Side-chain swaps in a minibinder designed against a RimP domain protein

The target is a ribosome maturation factor RimP C-terminal domain-containing protein from Mycoplasmatota.

Target sequence: MNYLKILKDHFNDQIISAKITEAVFGKTLTIEVNANNLDLVIQYTQQIERYLEEINAYPDDLNIEVLSKGEDLNLNLENLNLYLEKMVKLSFVKPIEKELIMIGKIIQVNDDSIILQWNQKGRIRKIHIEKENIKTGEIYIKF

Starting binder sequence: QIINIPMAYSIINKDTGFKFEVEISSDIPEDEIDKIIEEKMEKAKEEHEKNRELGQDIEAEEVSDEVFDEIREEAKEKVKEVLNQ

Modelled complex:
Amino acid sequence: MNYLKILKDHFNDQIISAKITEAVFGKTLTIEVNANNLDLVIQYTQQIERYLEEINAYPDDLNIEVLSKGEDLNLNLENLNLYLEKMVKLSFVKPIEKELIMIGKIIQVNDDSIILQWNQKGRIRKIHIEKENIKTGEIYIKF
Amino acid sequence: QIINIPMAYSIINKDTGFKFEVEISSDIPEDEIDKIIEEKMEKAKEEHEKNRELGQDIEAEEVSDEVFDEIREEAKEKVKEVLNQ
Repeated sequence: MNYLKILKDHFNDQIISAKITEAVFGKTLTIEVNANNLDLVIQYTQQIERYLEEINAYPDDLNIEVLSKGEDLNLNLENLNLYLEKMVKLSFVKPIEKELIMIGKIIQVNDDSIILQWNQKGRIRKIHIEKENIKTGEIYIKF
Repeated sequence: QIINIPMAYSIINKDTGFKFEVEISSDIPEDEIDKIIEEKMEKAKEEHEKNRELGQDIEAEEVSDEVFDEIREEAKEKVKEVLNQ
């Protein structure tokens, strides 16, 4: 069974590698994921298990091992053009629409501002955000 | 822009359902990595046994000392291997 293809079909580039390795305690499905912390690795593990069960591909003869091997997910706020069309989680100095935190897609980057496509409870909005109001930002991984 | 990215590791043992998870910062000395993994493994074993005894995970099986030691050493090797890349 080609687990790399199976997992990439659903998780895309979030899966860096997937291979069967030999360990003393038995054969192991070893998966590297694009993550930079334990919470993400735990979420990937849970989602991988759920997906493999859903498609009847869950191995009963393999241990499952998930490793982080990822890039820095923090945004380079000095060059937001790098994140055009990417989902991000932004925090603000001053609230926008009564929110100090927004999750959305950067759809335009100007000299001093960006446009964030924000899903406000099912309503898709385009929010103008001054770059100086952005306190922190990170790539948002949607499960 | 150059940031120390921690390494996170998770394993699920097929025979017992034993789960182990750990996060190690890239700047931690190698001998301290072993200590952290040993401490986290003991806590994971305690939690696994508690869940078995309380009936909270009816599919969980006892982890032999042999299997526990083998998983612990595998975790140490994999974490160090990734951190040395």

Every structure and every statement about binding here comes from computation, not measurement.

K14->Y + K19->W + I71->T appears, in the prediction, to impair binding severely. In the template (the best design so far, here the starting one), binder K14 lies against target D61, L62 and N63, binder I71 rests on target F25, and binder K19 has no consistent partner. The variant cannot be placed on the target with confidence, so its contacts are unknown and no single swap can be blamed. All three are discarded.

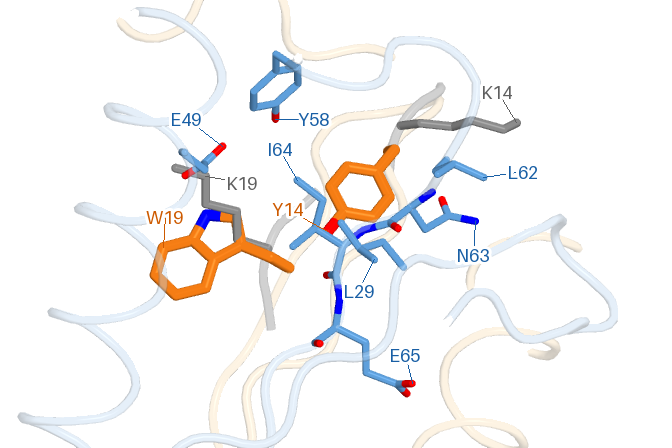
K14->Y and K19->W laid onto the template's pose near target E49, Y58, L62 and N63, with old side chains gray, new ones orange and target residues blue. The close-ups each come from a single predicted structure, whose polar contacts are dashed; only those that persist from model to model count as bonds in the text.

E23->D leaves the design a weaker binder by prediction. E23, in the binder's second strand, touches target N37 and L38 and hydrogen bonds to the L38 backbone. Aspartate keeps only the contact with L38, and binder E21 loses its own hold on that residue. Since the charge is unchanged, the shorter reach is the likely cause. The template keeps E23.

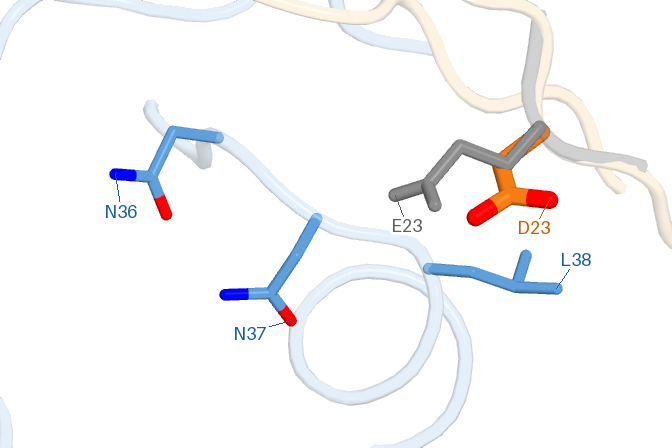
E23->D beside target N36, N37 and L38.

Under E70->K, the computed affinity moves downward. The residue sits in the binder's second helix and leans on target V24 and F25 both before and after the swap. The contacts do not explain the loss, though the reversed charge may matter. E70 stays.

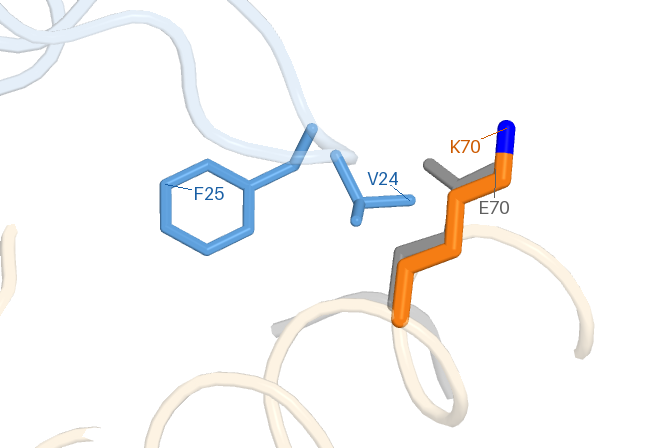
E70->K beside target V24 and F25.

N13->S is predicted to impair binding. N13, in the binder's first strand, hydrogen bonds to target N63. Serine keeps that bond and also touches target F25, while binder K14 gains a salt bridge with target E53 and binder I11 loses contact with F25. The smaller side chain may fill this spot less well, and the new contacts evidently do not compensate. The swap is dropped.

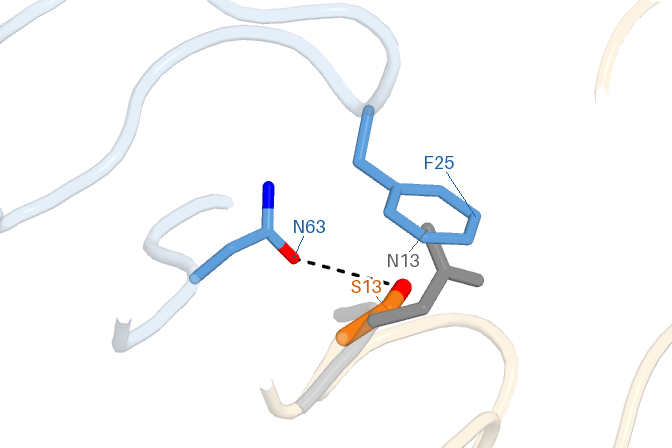
N13->S beside target F25 and N63.

E74->P leaves the design a much weaker binder in the model. E74, in the binder's second helix, rests on target F25 and lies close to the like charge of target E65. Proline removes that charge and still touches F25, but it has no amide hydrogen to maintain a helix. Strain in the binder's fold probably outweighs any electrostatic relief, and the template is unchanged.

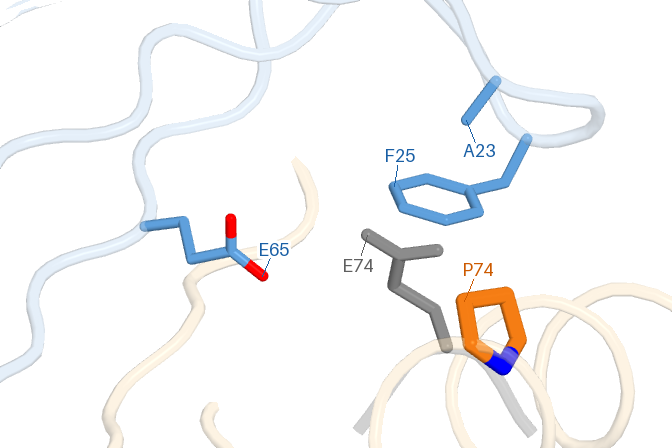
E74->P beside target A23, F25 and E65.

Under E23->K, the predicted affinity hardly moves. Like aspartate, lysine stays on target L38 but gives up target N37 and the backbone hydrogen bond. Unlike aspartate, it forms a salt bridge with target D39, and binder P6 gains a backbone hydrogen bond with target G70. These gains plausibly offset the losses, suggesting that a long side chain of either charge can serve here. With no net benefit, E23 is retained.

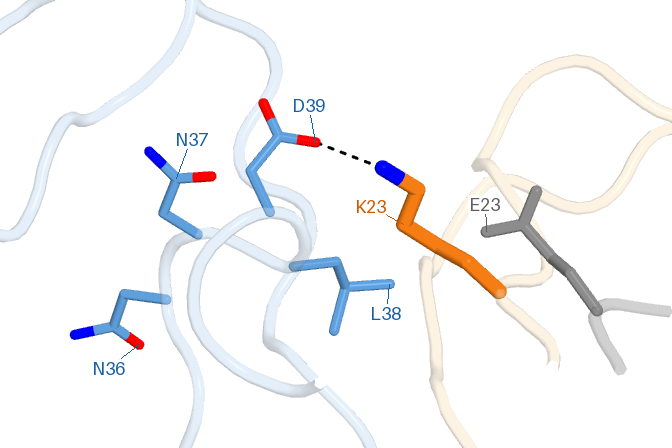
E23->K beside target N36, N37, L38 and D39.

S10->A + E21->D + I71->T appears to impair modelled binding greatly. Each new residue keeps its predecessor's partners: A10 pairs with the backbone of target V66, D21 touches target L38 and I42, and T71 touches target F25. The contacts therefore say little about the cause. Threonine offers an aromatic ring less nonpolar surface than isoleucine, and I71->T also belongs to the earlier variant that could not be placed, but it is never tested alone. None of the swaps is kept.

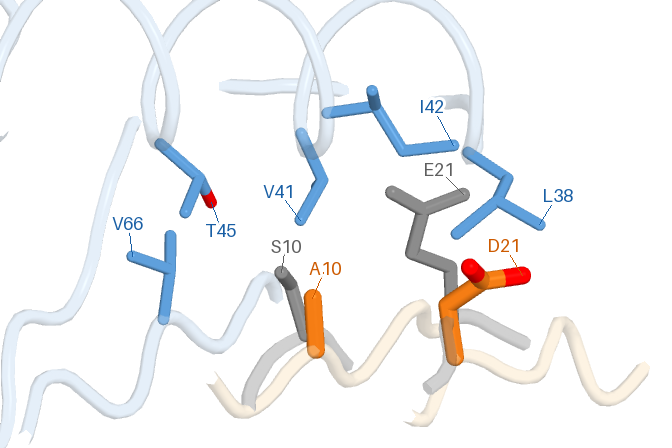
S10->A and E21->D beside target L38, V41, I42, T45 and V66.

K78->R leaves the design a stronger binder by prediction. K78, in the binder's second helix, forms a salt bridge with target E65. Arginine lies against the same residue, although this model shows no salt bridge, and binder I5 and V82 gain contacts with target G70 and K69, respectively. The broad guanidinium group may cover this acidic spot better while preserving the positive charge. The variant becomes the template.

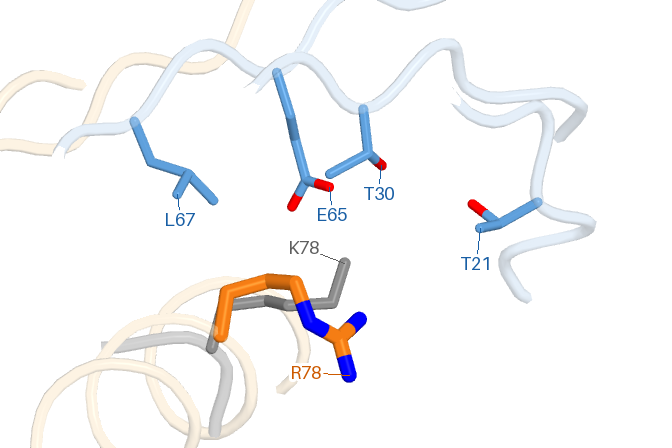
K78->R beside target T21, T30, E65 and L67.

Under P6->A + Y9->F + K14->I, the expected affinity falls steeply. Binder position 6 only grazes the target with either residue. F9 remains on target L67 but loses the tyrosine's contact and hydrogen bond with target E65. I14 keeps a backbone hydrogen bond to target N63, but leaves target Y58 and offers no charge to target D60. Either loss of polar chemistry could contribute, and the template stands.

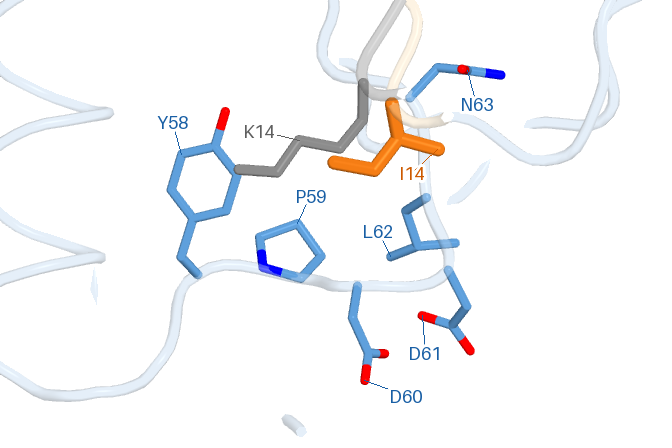
K14->I beside target Y58, D60, L62 and N63.

K14->L + E21->P + E74->K is predicted to impair binding heavily. L14 touches target Y58, L62 and N63 but loses target D60 and the backbone hydrogen bond to N63. P21 still meets target L38 and I42, although proline is a poor fit for a strand. K74 removes the like-charge pairing with target E65, yet forms no salt bridge with it and lies on target V24 and F25. The uncharged residue at 14 and the proline are both plausible liabilities, and the set is discarded.

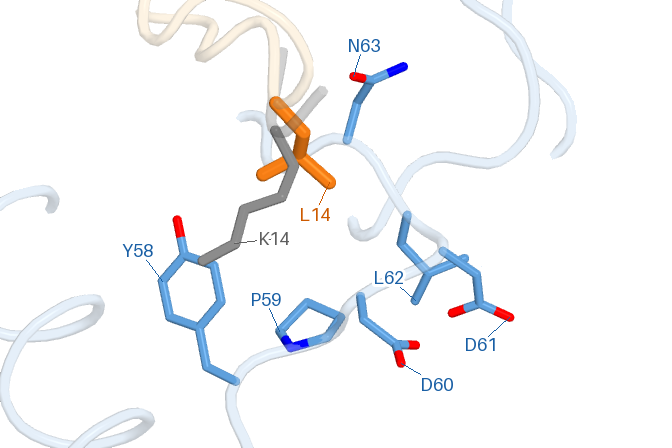
K14->L beside target Y58, D60, L62 and N63.

N13->L + V79->I + V82->A leaves the design a stronger binder in the model. L13 trades the hydrogen bond to target N63 for packing against N63 and the ring of target F25. In the binder's second helix, position 79 has no regular partner before or after, and A82 withdraws from target L67 and K69. Binder K14 now forms a salt bridge with target E53 and a hydrogen bond to the backbone of target Y58. That shift also accompanies the unfavorable N13->S, so leucine's larger nonpolar surface is the more appealing explanation, though its effect is not isolated. All three swaps enter the template.

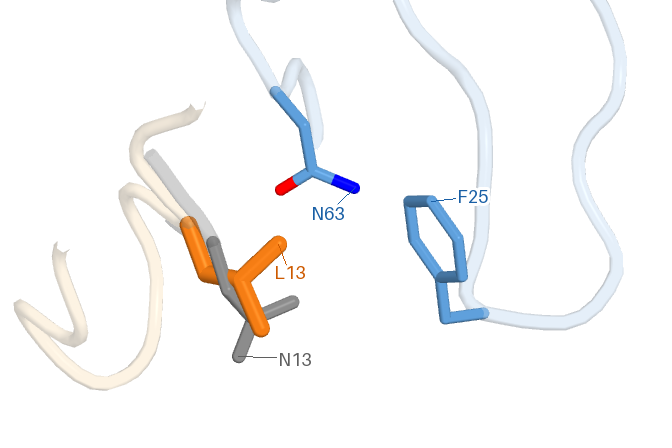
N13->L beside target F25 and N63.

Under M7->D + D15->E + E23->Y, the computed affinity drops sharply. Binder M7 rests on target S68, whereas D7 touches target N36 and makes a backbone hydrogen bond to S68. Position 15 remains marginal. Y23 abandons target L38, including its backbone hydrogen bond, for target I42 and T45. Binder K14 also loses its hold on target E53, Y58 and D60. Disturbance at both ends of the binder's first strand may account for the result, and the swaps are dropped.

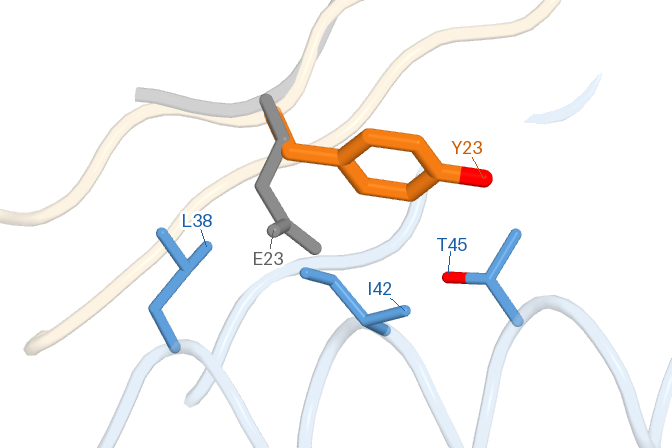
E23->Y near target L38, I42 and T45, with the old binder laid onto the new pose.

A8->Y + K19->R + I58->P appears to impair binding in the prediction. Binder A8 fits against target L38 and V41 and pairs with the backbone of target S68. Tyrosine keeps these contacts and extends to target N36 and N37, R19 gains a salt bridge with target E49, and position 58 stays clear of the target. However, the hydrogen bonds from binder S10 to target T45 and from binder E23 to the L38 backbone disappear. The bulky ring may crowd the site, or the proline may alter its own loop. The template is retained.

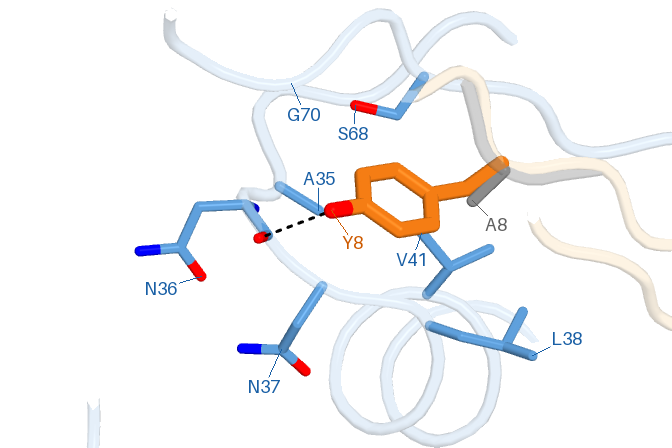
A8->Y near target N36, N37, L38, V41 and S68, with the old binder laid onto the new pose.

E30->D leaves the design an about equally good binder by prediction. The position is in the binder's first helix, and neither residue engages the target. Binder L13 loses contact with target F25 and binder R78 with target L67, without evident cost, which cautions against reading much into any one modelled contact. E30 stays.

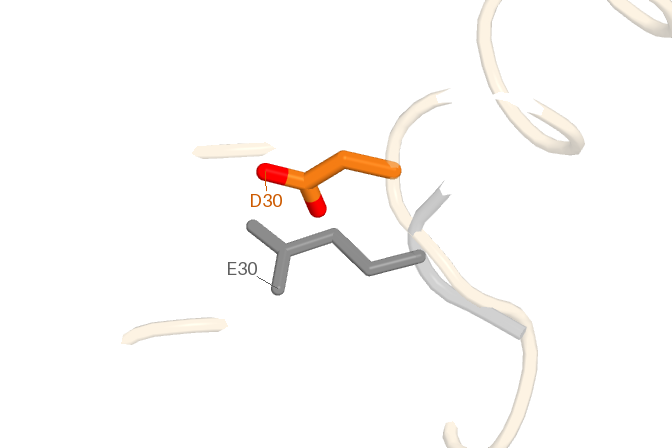
E30->D, with no target residue close enough to be drawn.

Under I5->Y + S10->P + I71->L, the predicted affinity moves far downward. In the template, binder I5 touches target N36 and D72, I71 touches target F25, and S10 hydrogen bonds to target T45 and the backbone of target V66. No reliable pose emerges for the variant. Proline cannot donate a backbone hydrogen bond and would be expected to disrupt the strand pairing, making S10->P the leading suspect, though the other swaps are not cleared. None is kept.

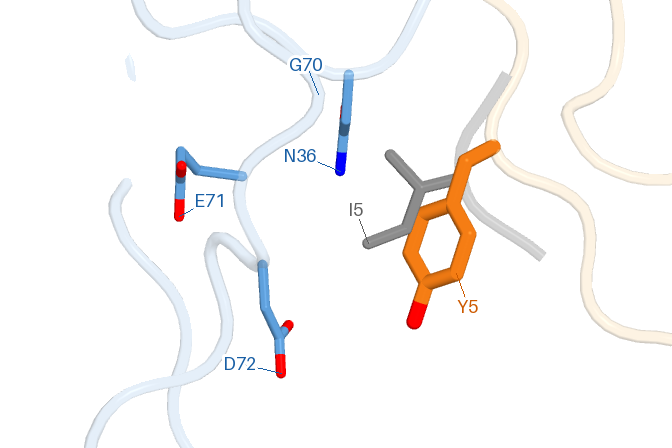
I5->Y laid onto the template's pose near target N36, G70, E71 and D72.

K14->R + E21->D + E74->F appears to have little effect on computed binding. R14 reproduces the lysine's salt bridges with target E53 and D60 and its hydrogen bond to the backbone of target Y58. D21 stays on target L38 and I42. F74 removes the negative charge next to target E65 and spreads over target T21, A23, F25 and E65. The swaps may each be tolerated or may cancel one another, and the template is unchanged.

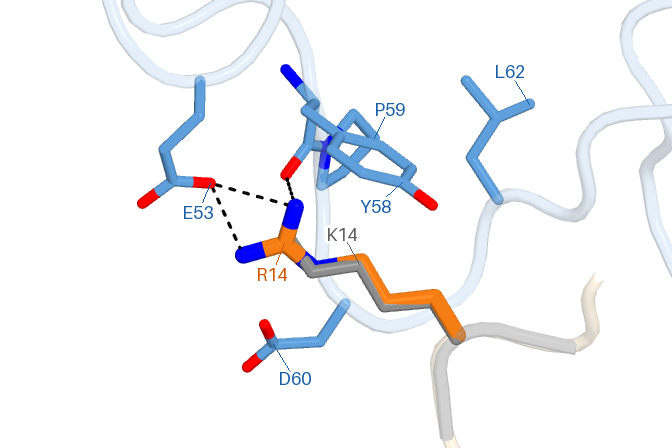
K14->R beside target E53, Y58, P59, D60 and L62.

M7->Q + K14->R + E21->I leaves the design a far weaker binder in the model. R14 again keeps the salt bridges and adds hydrogen bonds involving target P59 and N63. Q7 replaces packing on target S68 with a hydrogen bond, and I21 still touches target L38 and I42. Because arginine is tolerated in the preceding variant, suspicion falls on positions 7 and 21, although their contacts show no obvious defect. The set is discarded.

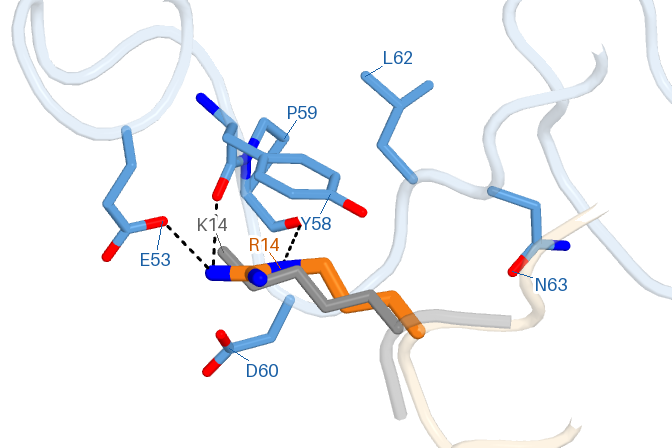
K14->R beside target E53, Y58, P59, D60 and N63.

Under S10->N + I11->V + K14->F, the expected affinity falls a long way. N10 preserves the hydrogen bonds to target T45 and V66, and V11 remains on target F25 and E65. F14 lies along target D60, D61 and L62, but loses the salt bridges with target E53 and D60 and the bond to target Y58. Placing a neutral ring among acidic residues is the likeliest cost, although binder I12 also loses contact with T45. The template stands.

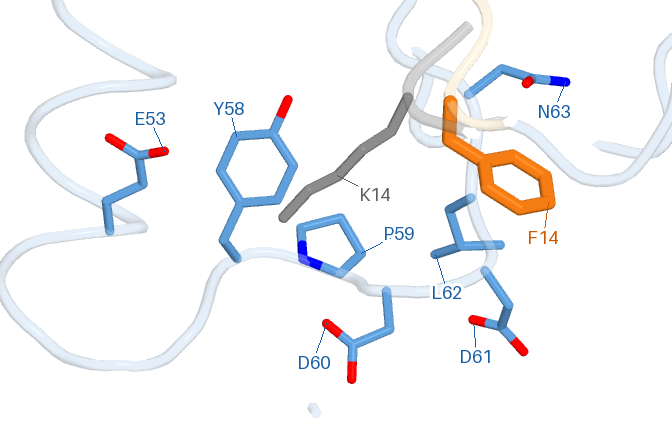
K14->F beside target E53, Y58, D60, D61 and L62.

L13->F + K14->E + V22->N is predicted to impair binding severely. F13 keeps the leucine's contacts with target F25 and N63, and position 22 still only brushes target L38. E14 hydrogen bonds to target Y58 but forfeits the salt bridges with target E53 and D60, which probably now repel it. The binder shifts on the target, losing hydrogen bonds from its A8 to target S68 and from its S10 to target T45. These swaps are dropped.

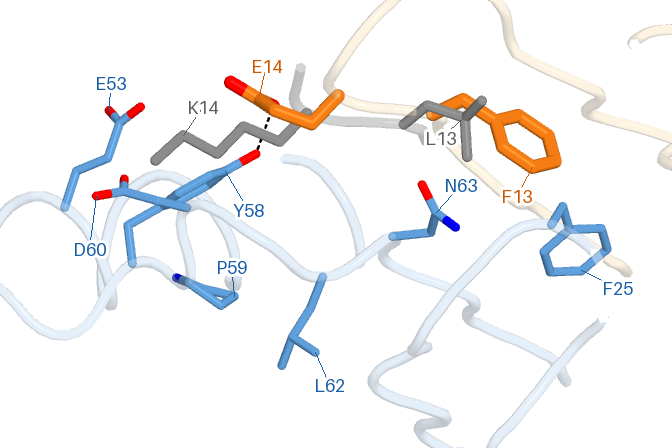
K14->E and L13->F beside target F25, E53, Y58, D60 and N63.

The best design overall carries N13->L + K78->R + V79->I + V82->A. It is predicted to bind far better than the starting design, and its interface is modelled with confidence.

Final binder sequence: QIINIPMAYSIILKDTGFKFEVEISSDIPEDEIDKIIEEKMEKAKEEHEKNRELGQDIEAEEVSDEVFDEIREEAKERIKEALNQ

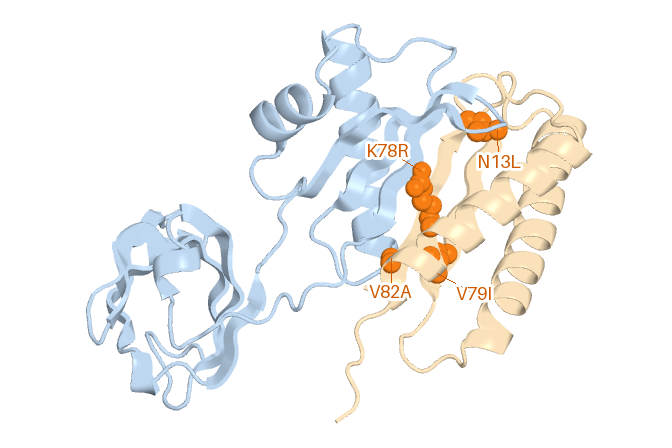
The final complex, with the target pale blue, the binder pale orange and the side chains that differ from the start shown as orange spheres.

The predictions favor a binder whose first strand pairs, through A8, S10 and I12, with the backbone of target S68, V66 and I64. Along that strand they favor a small residue at 8 against target L38 and V41, a tyrosine at 9 that hydrogen bonds to target E65, and nonpolar residues at 11 and 13 against target F25. Binder position 14 appears to need lysine or arginine for target E53 and D60, since every variant with a neutral or acidic residue there fares far worse, although always in company with other swaps.

On the flanks, the predictions favor a long side chain, glutamate or lysine, at binder position 23 beside target L38, and glutamate over lysine at 70. Isoleucine at 71 is best left on target F25. Arginine at 78, the only swap shown to help on its own, lies against target E65 and L67 in the final model and forms a salt bridge with E65. The predictions disfavor proline in the binder's strands or second helix, shorter side chains at 13 and 23, and, less certainly, polar replacements for M7 or I71. Extra contacts alone are a poor guide, as several variants gain them and are still predicted to bind more weakly.